# Tuning a nanobody against a DUF7344 domain-containing protein

The target is a DUF7344 domain-containing protein from Halobacteria: MAGLQQAQRDVSTIFGAFAHHRRRYALRGLRMHENPMSVADLADEVAIRENESPVTEIPAEEVKRVSLSLYHTHIPKLAAANLVQYDRERDSVALTERVEEIEQYRALLTVE

The starting nanobody, numbered sequentially along its chain, is: EVQLVESGGGLVQPGGSLRLSCAASRFTSDYYYEYWVRQAPGKGLEWVSEISGSNGRTKYPDSVKGRFTISRDNAKNTLYLQMNSLRPEDTAVYYCAAFVESISGGKYEYEDYRGQGTLVTVSS

All structures and binding outcomes here are computed predictions, and no experiment backs them.

## p.Tyr31Asp + p.Phe99Glu

In the starting binder, Tyr31 in CDR1 rests against target Arg65, and Phe99 in CDR3 against target His20, Thr73 and His74. Would making both acidic compromise the binder's hold?

Probably not; the hold is predicted to tighten. The binder shifts, and Asp31 forms a salt bridge with target Arg65 while binder Glu101 loses its own. Glu99 keeps target His20 and pairs with Arg23. Matching these positive charges likely helps. This variant becomes the template, the best design so far, on which further mutations are made.

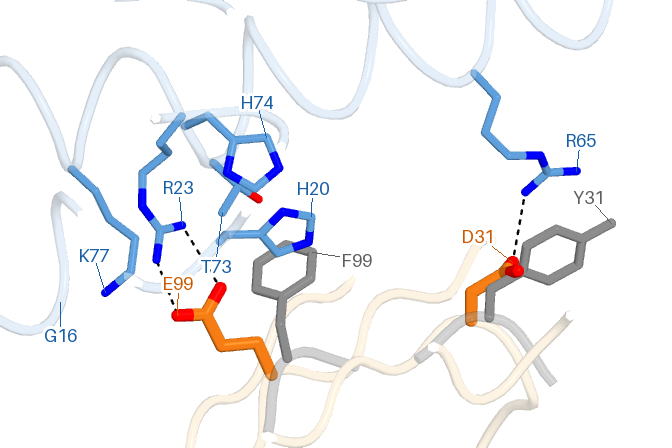
Close-up of p.Phe99Glu + p.Tyr31Asp, with old side chains gray, new ones orange, and target residues including Arg23 and Arg65 blue. Only one of the repeated predictions is pictured each time, with dashes for its possible hydrogen bonds; some don't hold up in repeat predictions, and the text doesn't count them.

## p.Asp30Ser + p.Ile103Tyr + p.Lys107Gly

Binder Ile103 touches target Leu68, while Asp30 and Lys107 have no lasting partner on the target. Does the nanobody bind better with these three replaced?

No, it is predicted to bind far worse, and no reliable complex emerges. Tyrosine may fit poorly against target Leu68, or glycine may loosen CDR3.

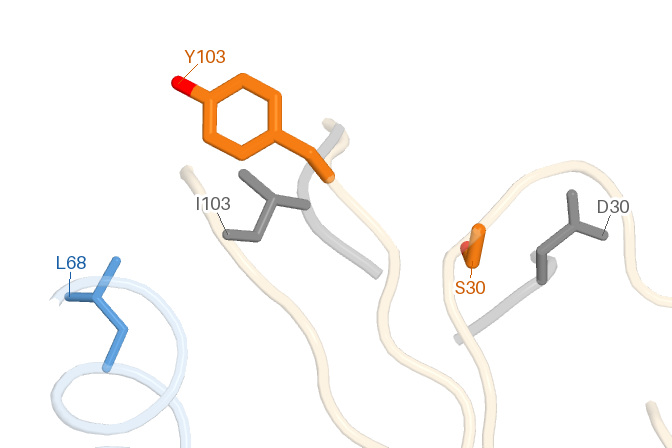
The binder's p.Ile103Tyr + p.Asp30Ser, shown with target Leu68.

## p.Tyr35Val + p.Arg57Met

Binder Tyr35 in CDR1 lies against target Ala19, and Arg57 in CDR2 grazes target Glu50. Do valine and methionine make a better binder?

No, the prediction is about the same, so the template stays. Val35 still reaches target Ala19, Met57 makes no stable contact, and binder Glu50 gains a hydrogen bond to the target's His21 backbone. In this pose, little seems to be given up.

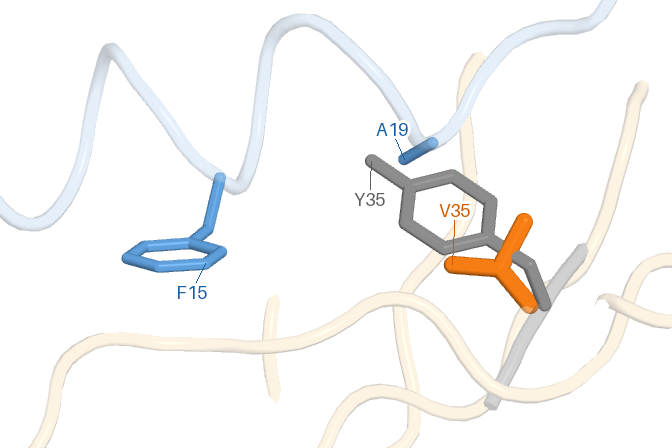
The binder's p.Tyr35Val, shown with target Phe15 and Ala19.

## p.Tyr35Trp + p.Glu99Tyr + p.Tyr110Asp

Binder Tyr35 meets target Ala19, Glu99 meets target His20 and Arg23, and Tyr110 in CDR3 covers target Thr73 and Lys77. Which binds more strongly, variant or template?

The template does, by a wide predicted margin. The variant cannot be placed with confidence, plausibly because it removes both a salt bridge and the ring at 110.

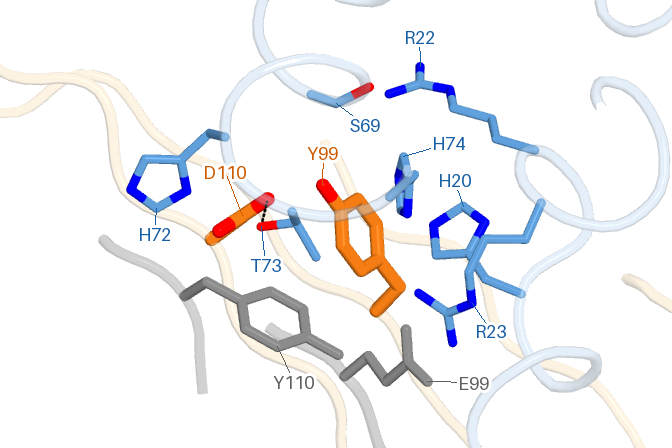
The binder's p.Glu99Tyr + p.Tyr110Asp, with target His20, Arg23 and Thr73.

## p.Glu50Thr + p.Glu99Asp

Binder Glu50 in CDR2 forms a salt bridge with target Arg24, as Glu99 does with target Arg23. Is it fair to say this variant outperforms the template?

No, it is predicted to underperform badly, with no dependable pose. Threonine has no charge and aspartate has less reach than glutamate, so both bridges may suffer.

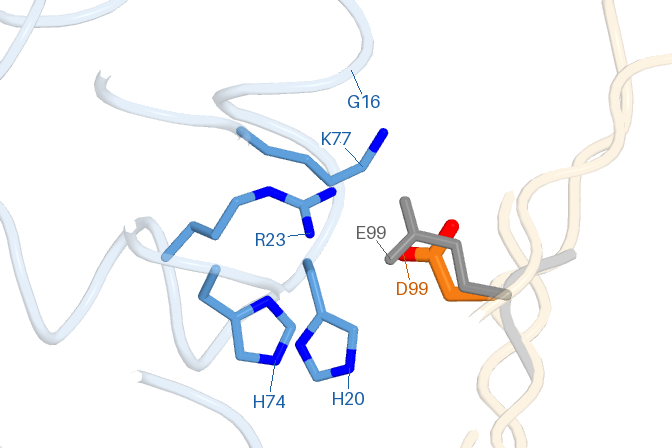
The binder's p.Glu99Asp, overlaid on the template's pose, with target His20 and Arg23.

## p.Glu34Met + p.Glu99Phe

Binder Glu34 has no regular target contact, while Glu99 engages target His20 and Arg23. Would removing both acids compromise the hold?

Yes, severely in the prediction, which finds no convincing complex. Phe99 sits against the target in the starting design, so the ring alone is an unlikely explanation. The lost salt bridge or an indirect effect of Met34 may contribute.

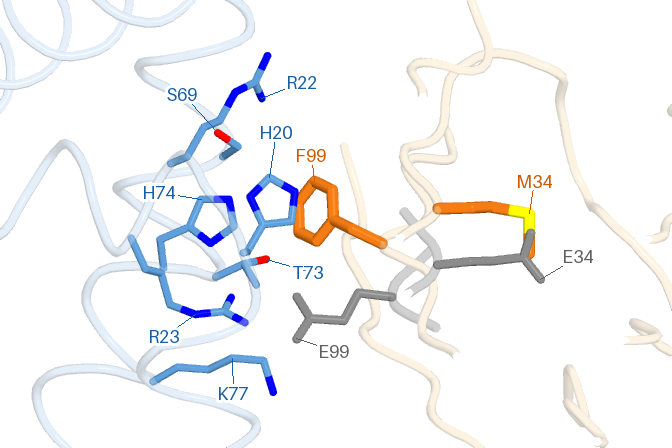
The binder's p.Glu99Phe + p.Glu34Met, with target His20, Arg23 and His74.

## p.Asn55Gly + p.Glu99His + p.Tyr110Asp

Binder Asn55 in CDR2 lacks a steady partner, Glu99 pairs with target Arg23, and Tyr110 leans on target Thr73 and Lys77. Does the nanobody bind better with these mutations?

No, predicted binding is far worse and the pose is uncertain. As before, giving up the acid at 99 together with the ring at 110 may be the cost.

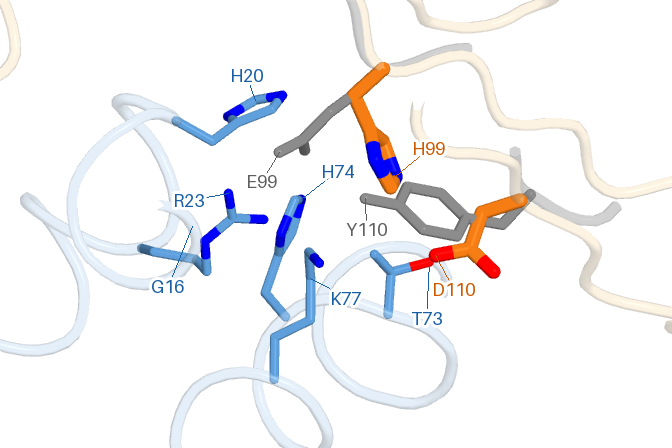
The binder's p.Glu99His + p.Tyr110Asp, overlaid on the template's pose, with target Arg23, Thr73 and Lys77.

## p.Tyr35Arg + p.Arg57Leu

Binder Tyr35 contacts target Ala19, and Arg57 only brushes target Glu50. Do arginine and leucine make this a better binder?

No, the model gives a much worse one, with no settled pose. Since valine and methionine are tolerated here, suspicion falls on Arg35, which would bring a charge to a nonpolar contact.

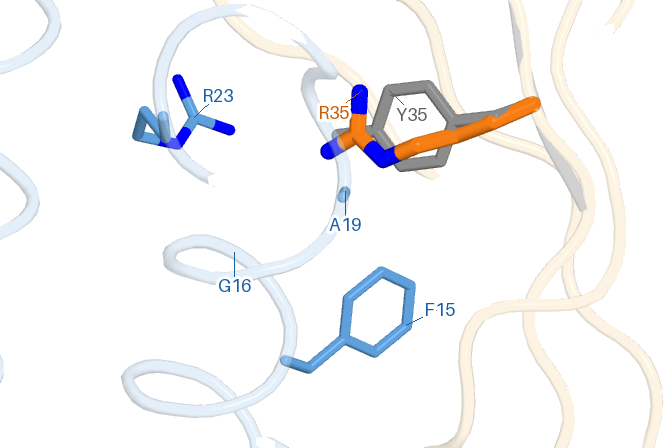
The binder's p.Tyr35Arg, overlaid on the template's pose, with target Phe15, Ala19 and Arg23.

## p.Tyr35Phe + p.Lys59Phe + p.Glu99Trp

Binder Tyr35 touches target Ala19, Lys59 in CDR2 hydrogen-bonds to target Tyr25, and Glu99 engages target His20 and Arg23. How does this variant rank against the template?

The variant is predicted to bind far more strongly and becomes the template, keeping Asp31. In a shifted pose, Trp99 trades the salt bridge for packing against target His20, Ser69, Thr73 and His74, with a hydrogen bond to Thr73. Phe35 covers target Ala19 and His20, and Phe59 meets target His21.

Elsewhere, binder Trp47 gains target Phe18, and binder Glu50 gains target His20 and the His21 backbone. Binder Tyr108 loses a hydrogen bond to target Thr73, and Tyr110 leaves target Lys77. Broad aromatic packing around the target's histidines probably outweighs the losses, though no single mutation can claim the credit.

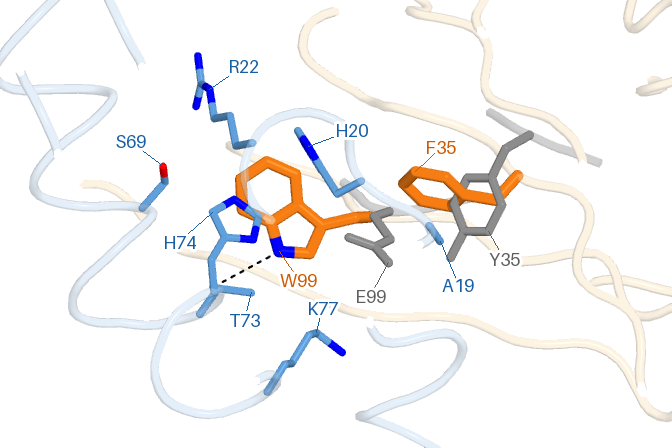
The binder's p.Glu99Trp + p.Tyr35Phe, with target Ala19, His20, Thr73 and His74.

## p.Tyr33Gln + p.Tyr108Asp

Binder Tyr33 in CDR1 lies against target His20 and His21, and Tyr108 in CDR3 against target Arg65 and Leu68. Can we say these polar replacements outperform the template?

No, they are predicted to fall far short, without a trustworthy pose. Aspartate could in principle pair with target Arg65, but losing both rings likely matters more.

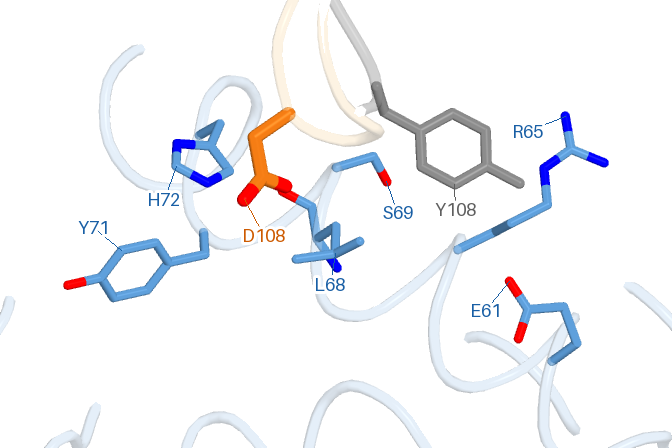
The binder's p.Tyr108Asp, overlaid on the template's pose, with target Arg65 and Leu68.

## p.Phe59Val + p.Tyr108Thr

Binder Phe59 rests on target His21, and Tyr108 on target Arg65 and Leu68. Would smaller side chains compromise the hold?

Yes, the computed hold is far weaker, and no clear arrangement emerges. Short, branched side chains probably cannot span the gaps these rings fill.

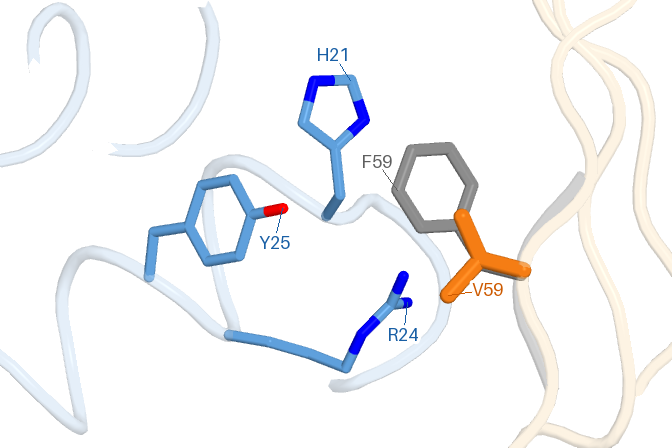
The binder's p.Phe59Val, overlaid on the template's pose, with target His21, Arg24 and Tyr25.

## p.Arg57Ile + p.Asp112Glu

In this template, binder Arg57 hydrogen-bonds to the target's Glu50 backbone and forms a salt bridge with target Glu52. Asp112 in CDR3 pairs with target Lys77. Does the nanobody bind better with both changed?

No, far worse by prediction. Glu112 reaches both target Arg23 and Lys77, but Ile57 holds nothing steadily, and binder Glu50 stops packing against target His20. The added bridge apparently cannot replace what arginine supplies in this pose.

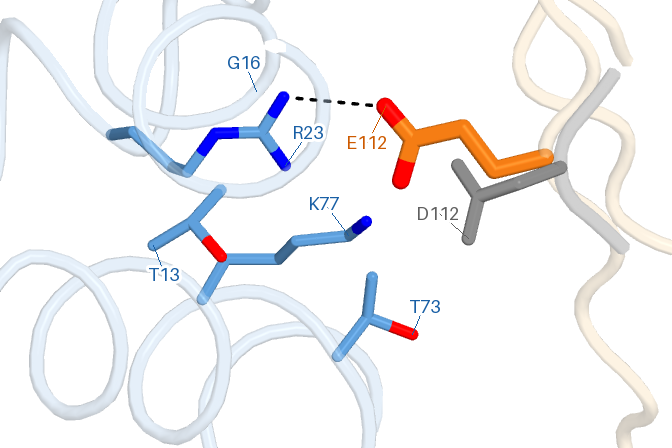
The binder's p.Asp112Glu, with target Arg23 and Lys77.

## p.Tyr33Asn + p.Arg57Ile

Binder Tyr33 covers target His20 and His21, while Arg57 holds target Glu50 and Glu52. Does this pair of mutations make a better binder?

No, a much worse one is predicted. Asn33 hydrogen-bonds to target His21, and Ile57 just skims target Glu52. The binder shifts, bringing its Trp47, Ile103 and Tyr108 to target Leu108, Arg65 and Thr73, respectively. These gains seem too small to offset the lost ring and charge.

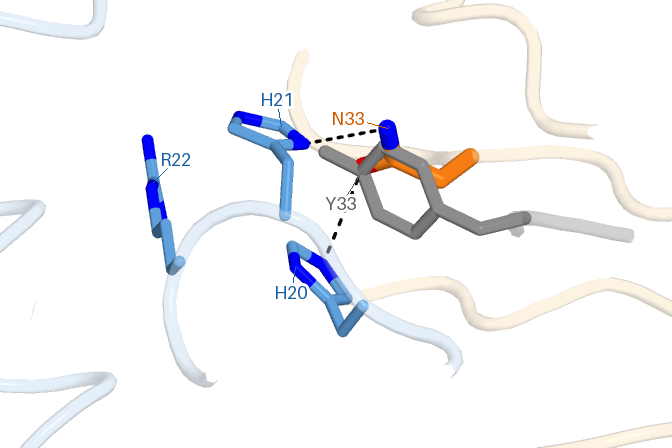
The binder's p.Tyr33Asn, with target His20, His21 and Arg22.

## p.Tyr33Leu + p.Phe59Glu + p.Tyr110Leu

Binder Tyr33 touches target His20 and His21, Phe59 shares target His21, and Tyr110 now meets target Ser69 and His72. Which binds more strongly, variant or template?

The template is far ahead in the prediction, and the variant finds no reliable position. Leucine may be a poor substitute for a flat ring against histidine, though Glu59 could also be responsible.

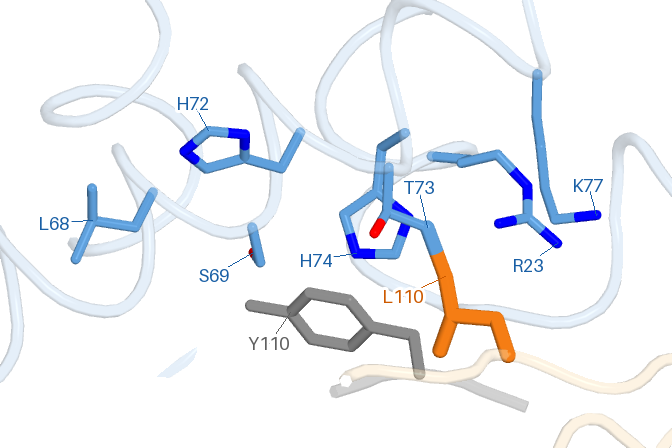
The binder's p.Tyr110Leu, with target Ser69, His72 and Thr73.

## p.Phe59Met + p.Ala97Leu + p.Tyr108Phe

Binder Phe59 contacts target His21, Ala97 in CDR3 sits against target Phe15, and Tyr108 meets target Arg65 and Leu68. Is it accurate to say this variant outperforms the template?

No, it is predicted to underperform. Met59 keeps target His21, but Leu97 loses target Phe15 and only grazes Ala19. Phe108 leaves target Arg65 and lies along Leu68, Ser69, His72 and Thr73. Leucine may be too bulky at 97, while packing retained at 59 and 108 may limit the damage.

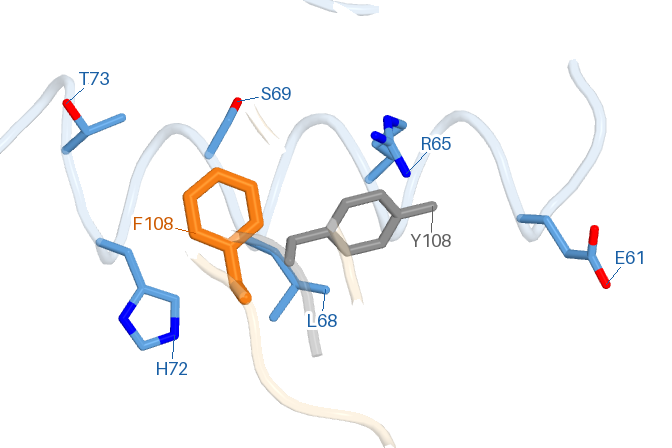
The binder's p.Tyr108Phe, with target Arg65, Leu68 and His72.

## p.Phe35Tyr + p.Arg57Lys + p.Phe59Lys

Binder Phe35 covers target Ala19 and His20, Arg57 holds target Glu50 and Glu52, and Phe59 meets target His21. Would restoring the original residues at 35 and 59, with lysine at 57, compromise the hold?

Yes, the predicted loss is large. Tyr35 adds a hydrogen bond to target His21, both lysines pair with target Glu52, and Lys59 bonds to target Tyr25. However, the pose shifts, the bond to the target's Glu50 backbone disappears, and binder Trp47 and Glu50 lose packing on target Phe18 and His20. Trp99 seems to need support that these new polar contacts do not provide.

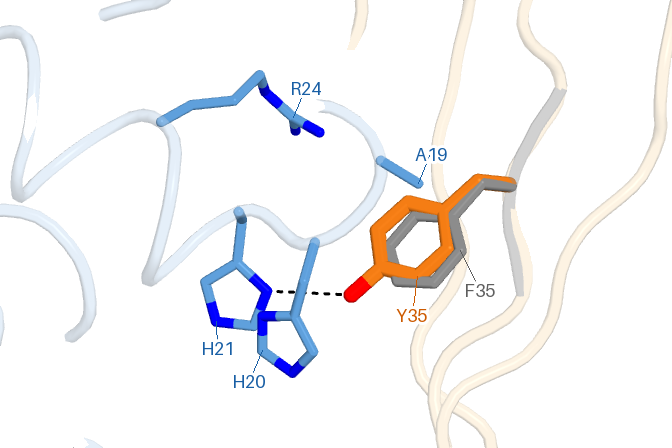
The binder's p.Phe35Tyr, with the template overlaid on the new pose beside target Ala19, His20 and His21.

## p.Arg57Lys + p.Tyr108Leu + p.Tyr110Phe

Binder Arg57 grips target Glu50 and Glu52, Tyr108 touches target Arg65 and Leu68, and Tyr110 touches target Ser69 and His72. Does the nanobody bind better with these replacements?

No, modelled binding is far worse. Lys57 keeps the salt bridge but not the backbone bond, Leu108 loses steady contact, and Phe110 rests on target His72 and Thr73. The losses at 57 and 108 are the likelier causes.

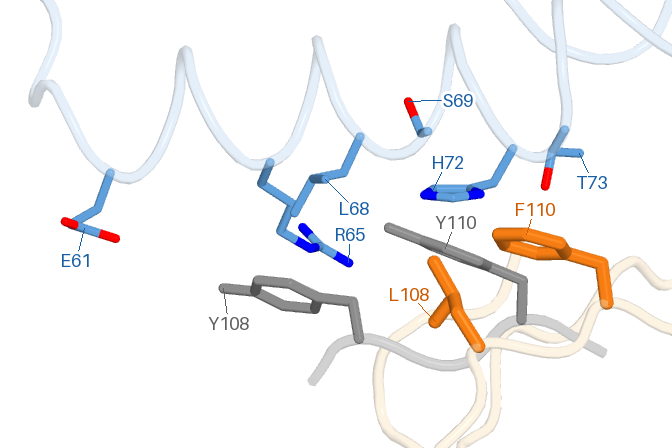
The binder's p.Tyr110Phe + p.Tyr108Leu, with target Arg65, Leu68, His72 and Thr73.

## p.Trp99Leu + p.Tyr110Leu

Binder Trp99 spans target His20, Ser69, Thr73 and His74, and Tyr110 adjoins target Ser69 and His72. Do two leucines make a better binder?

No, a far worse one is expected, with no credible pose. Leucine offers less surface and no side-chain hydrogen bond, so hydrophobicity alone appears insufficient.

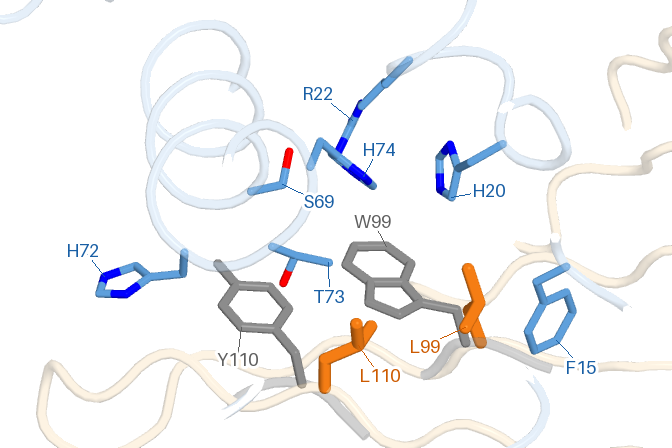
The binder's p.Trp99Leu + p.Tyr110Leu, with target His20, Ser69, His72 and Thr73.

## p.Tyr33His + p.Glu101Met

Binder Tyr33 presses on target His20 and His21, and Glu101 in CDR3 pairs with target Arg65 in this template. Which ranks as the stronger binder, variant or template?

The template is predicted to be much stronger. His33 keeps target His20 but loses His21, and Met101 hardly reaches target Arg65. Reduced packing and the missing salt bridge may both contribute.

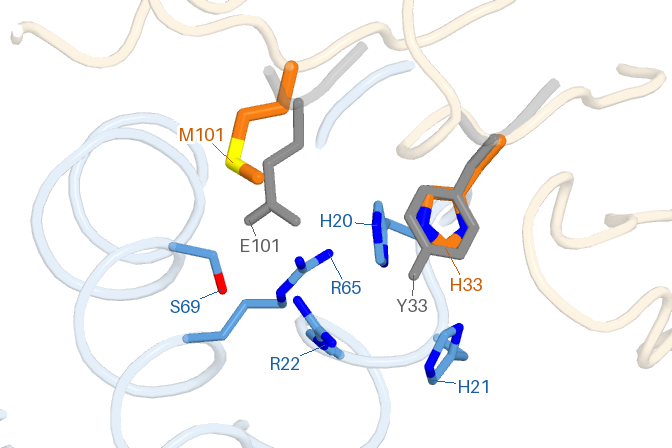
The binder's p.Tyr33His + p.Glu101Met, with target His20, His21 and Arg65.

## p.Tyr31Asp + p.Tyr35Phe + p.Lys59Phe + p.Phe99Trp

The best design overall differs from the start by these four mutations. It is predicted to bind far better, with moderate confidence in the modelled interface.

Its sequence is: EVQLVESGGGLVQPGGSLRLSCAASRFTSDDYYEFWVRQAPGKGLEWVSEISGSNGRTFYPDSVKGRFTISRDNAKNTLYLQMNSLRPEDTAVYYCAAWVESISGGKYEYEDYRGQGTLVTVSS

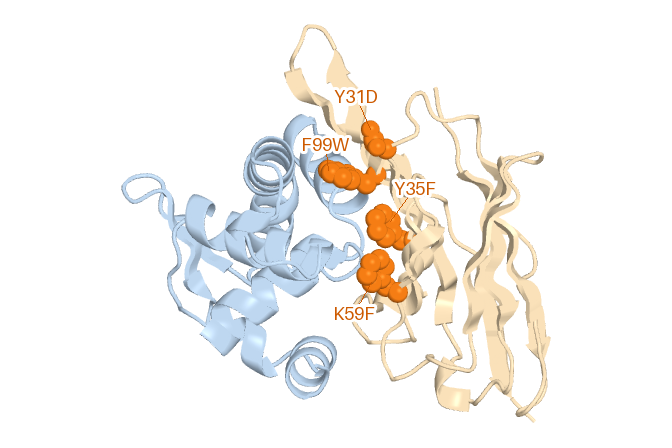
The final complex, with the target pale blue, the binder pale orange, and side chains that differ from the start as orange spheres.

Because every variant combines mutations, the preferences at single positions are inferences. The predictions favor aromatic rings around the target's histidines: binder Tyr33, Phe35 and Phe59 along the target's Ala19 to His21 stretch, and Trp99 between target His20 and the helix bearing Thr73 and His74. Binder Tyr108 and Tyr110 extend this packing from target Arg65 to His72. A small Ala97, with framework Val37, Leu45 and Tyr95, accommodates target Phe15.

Around that core, the predictions favor complementary charges: binder Asp31 and Glu101 for target Arg65, binder Glu50 for target Arg24, and binder Asp112 for target Lys77. In the final pose, they prefer arginine at 57, which reaches both target Glu52 and the target's Glu50 backbone. They disfavor replacing the interface rings with small, aliphatic or charged side chains, and they suggest avoiding a positive charge at 35 or extra bulk at 97.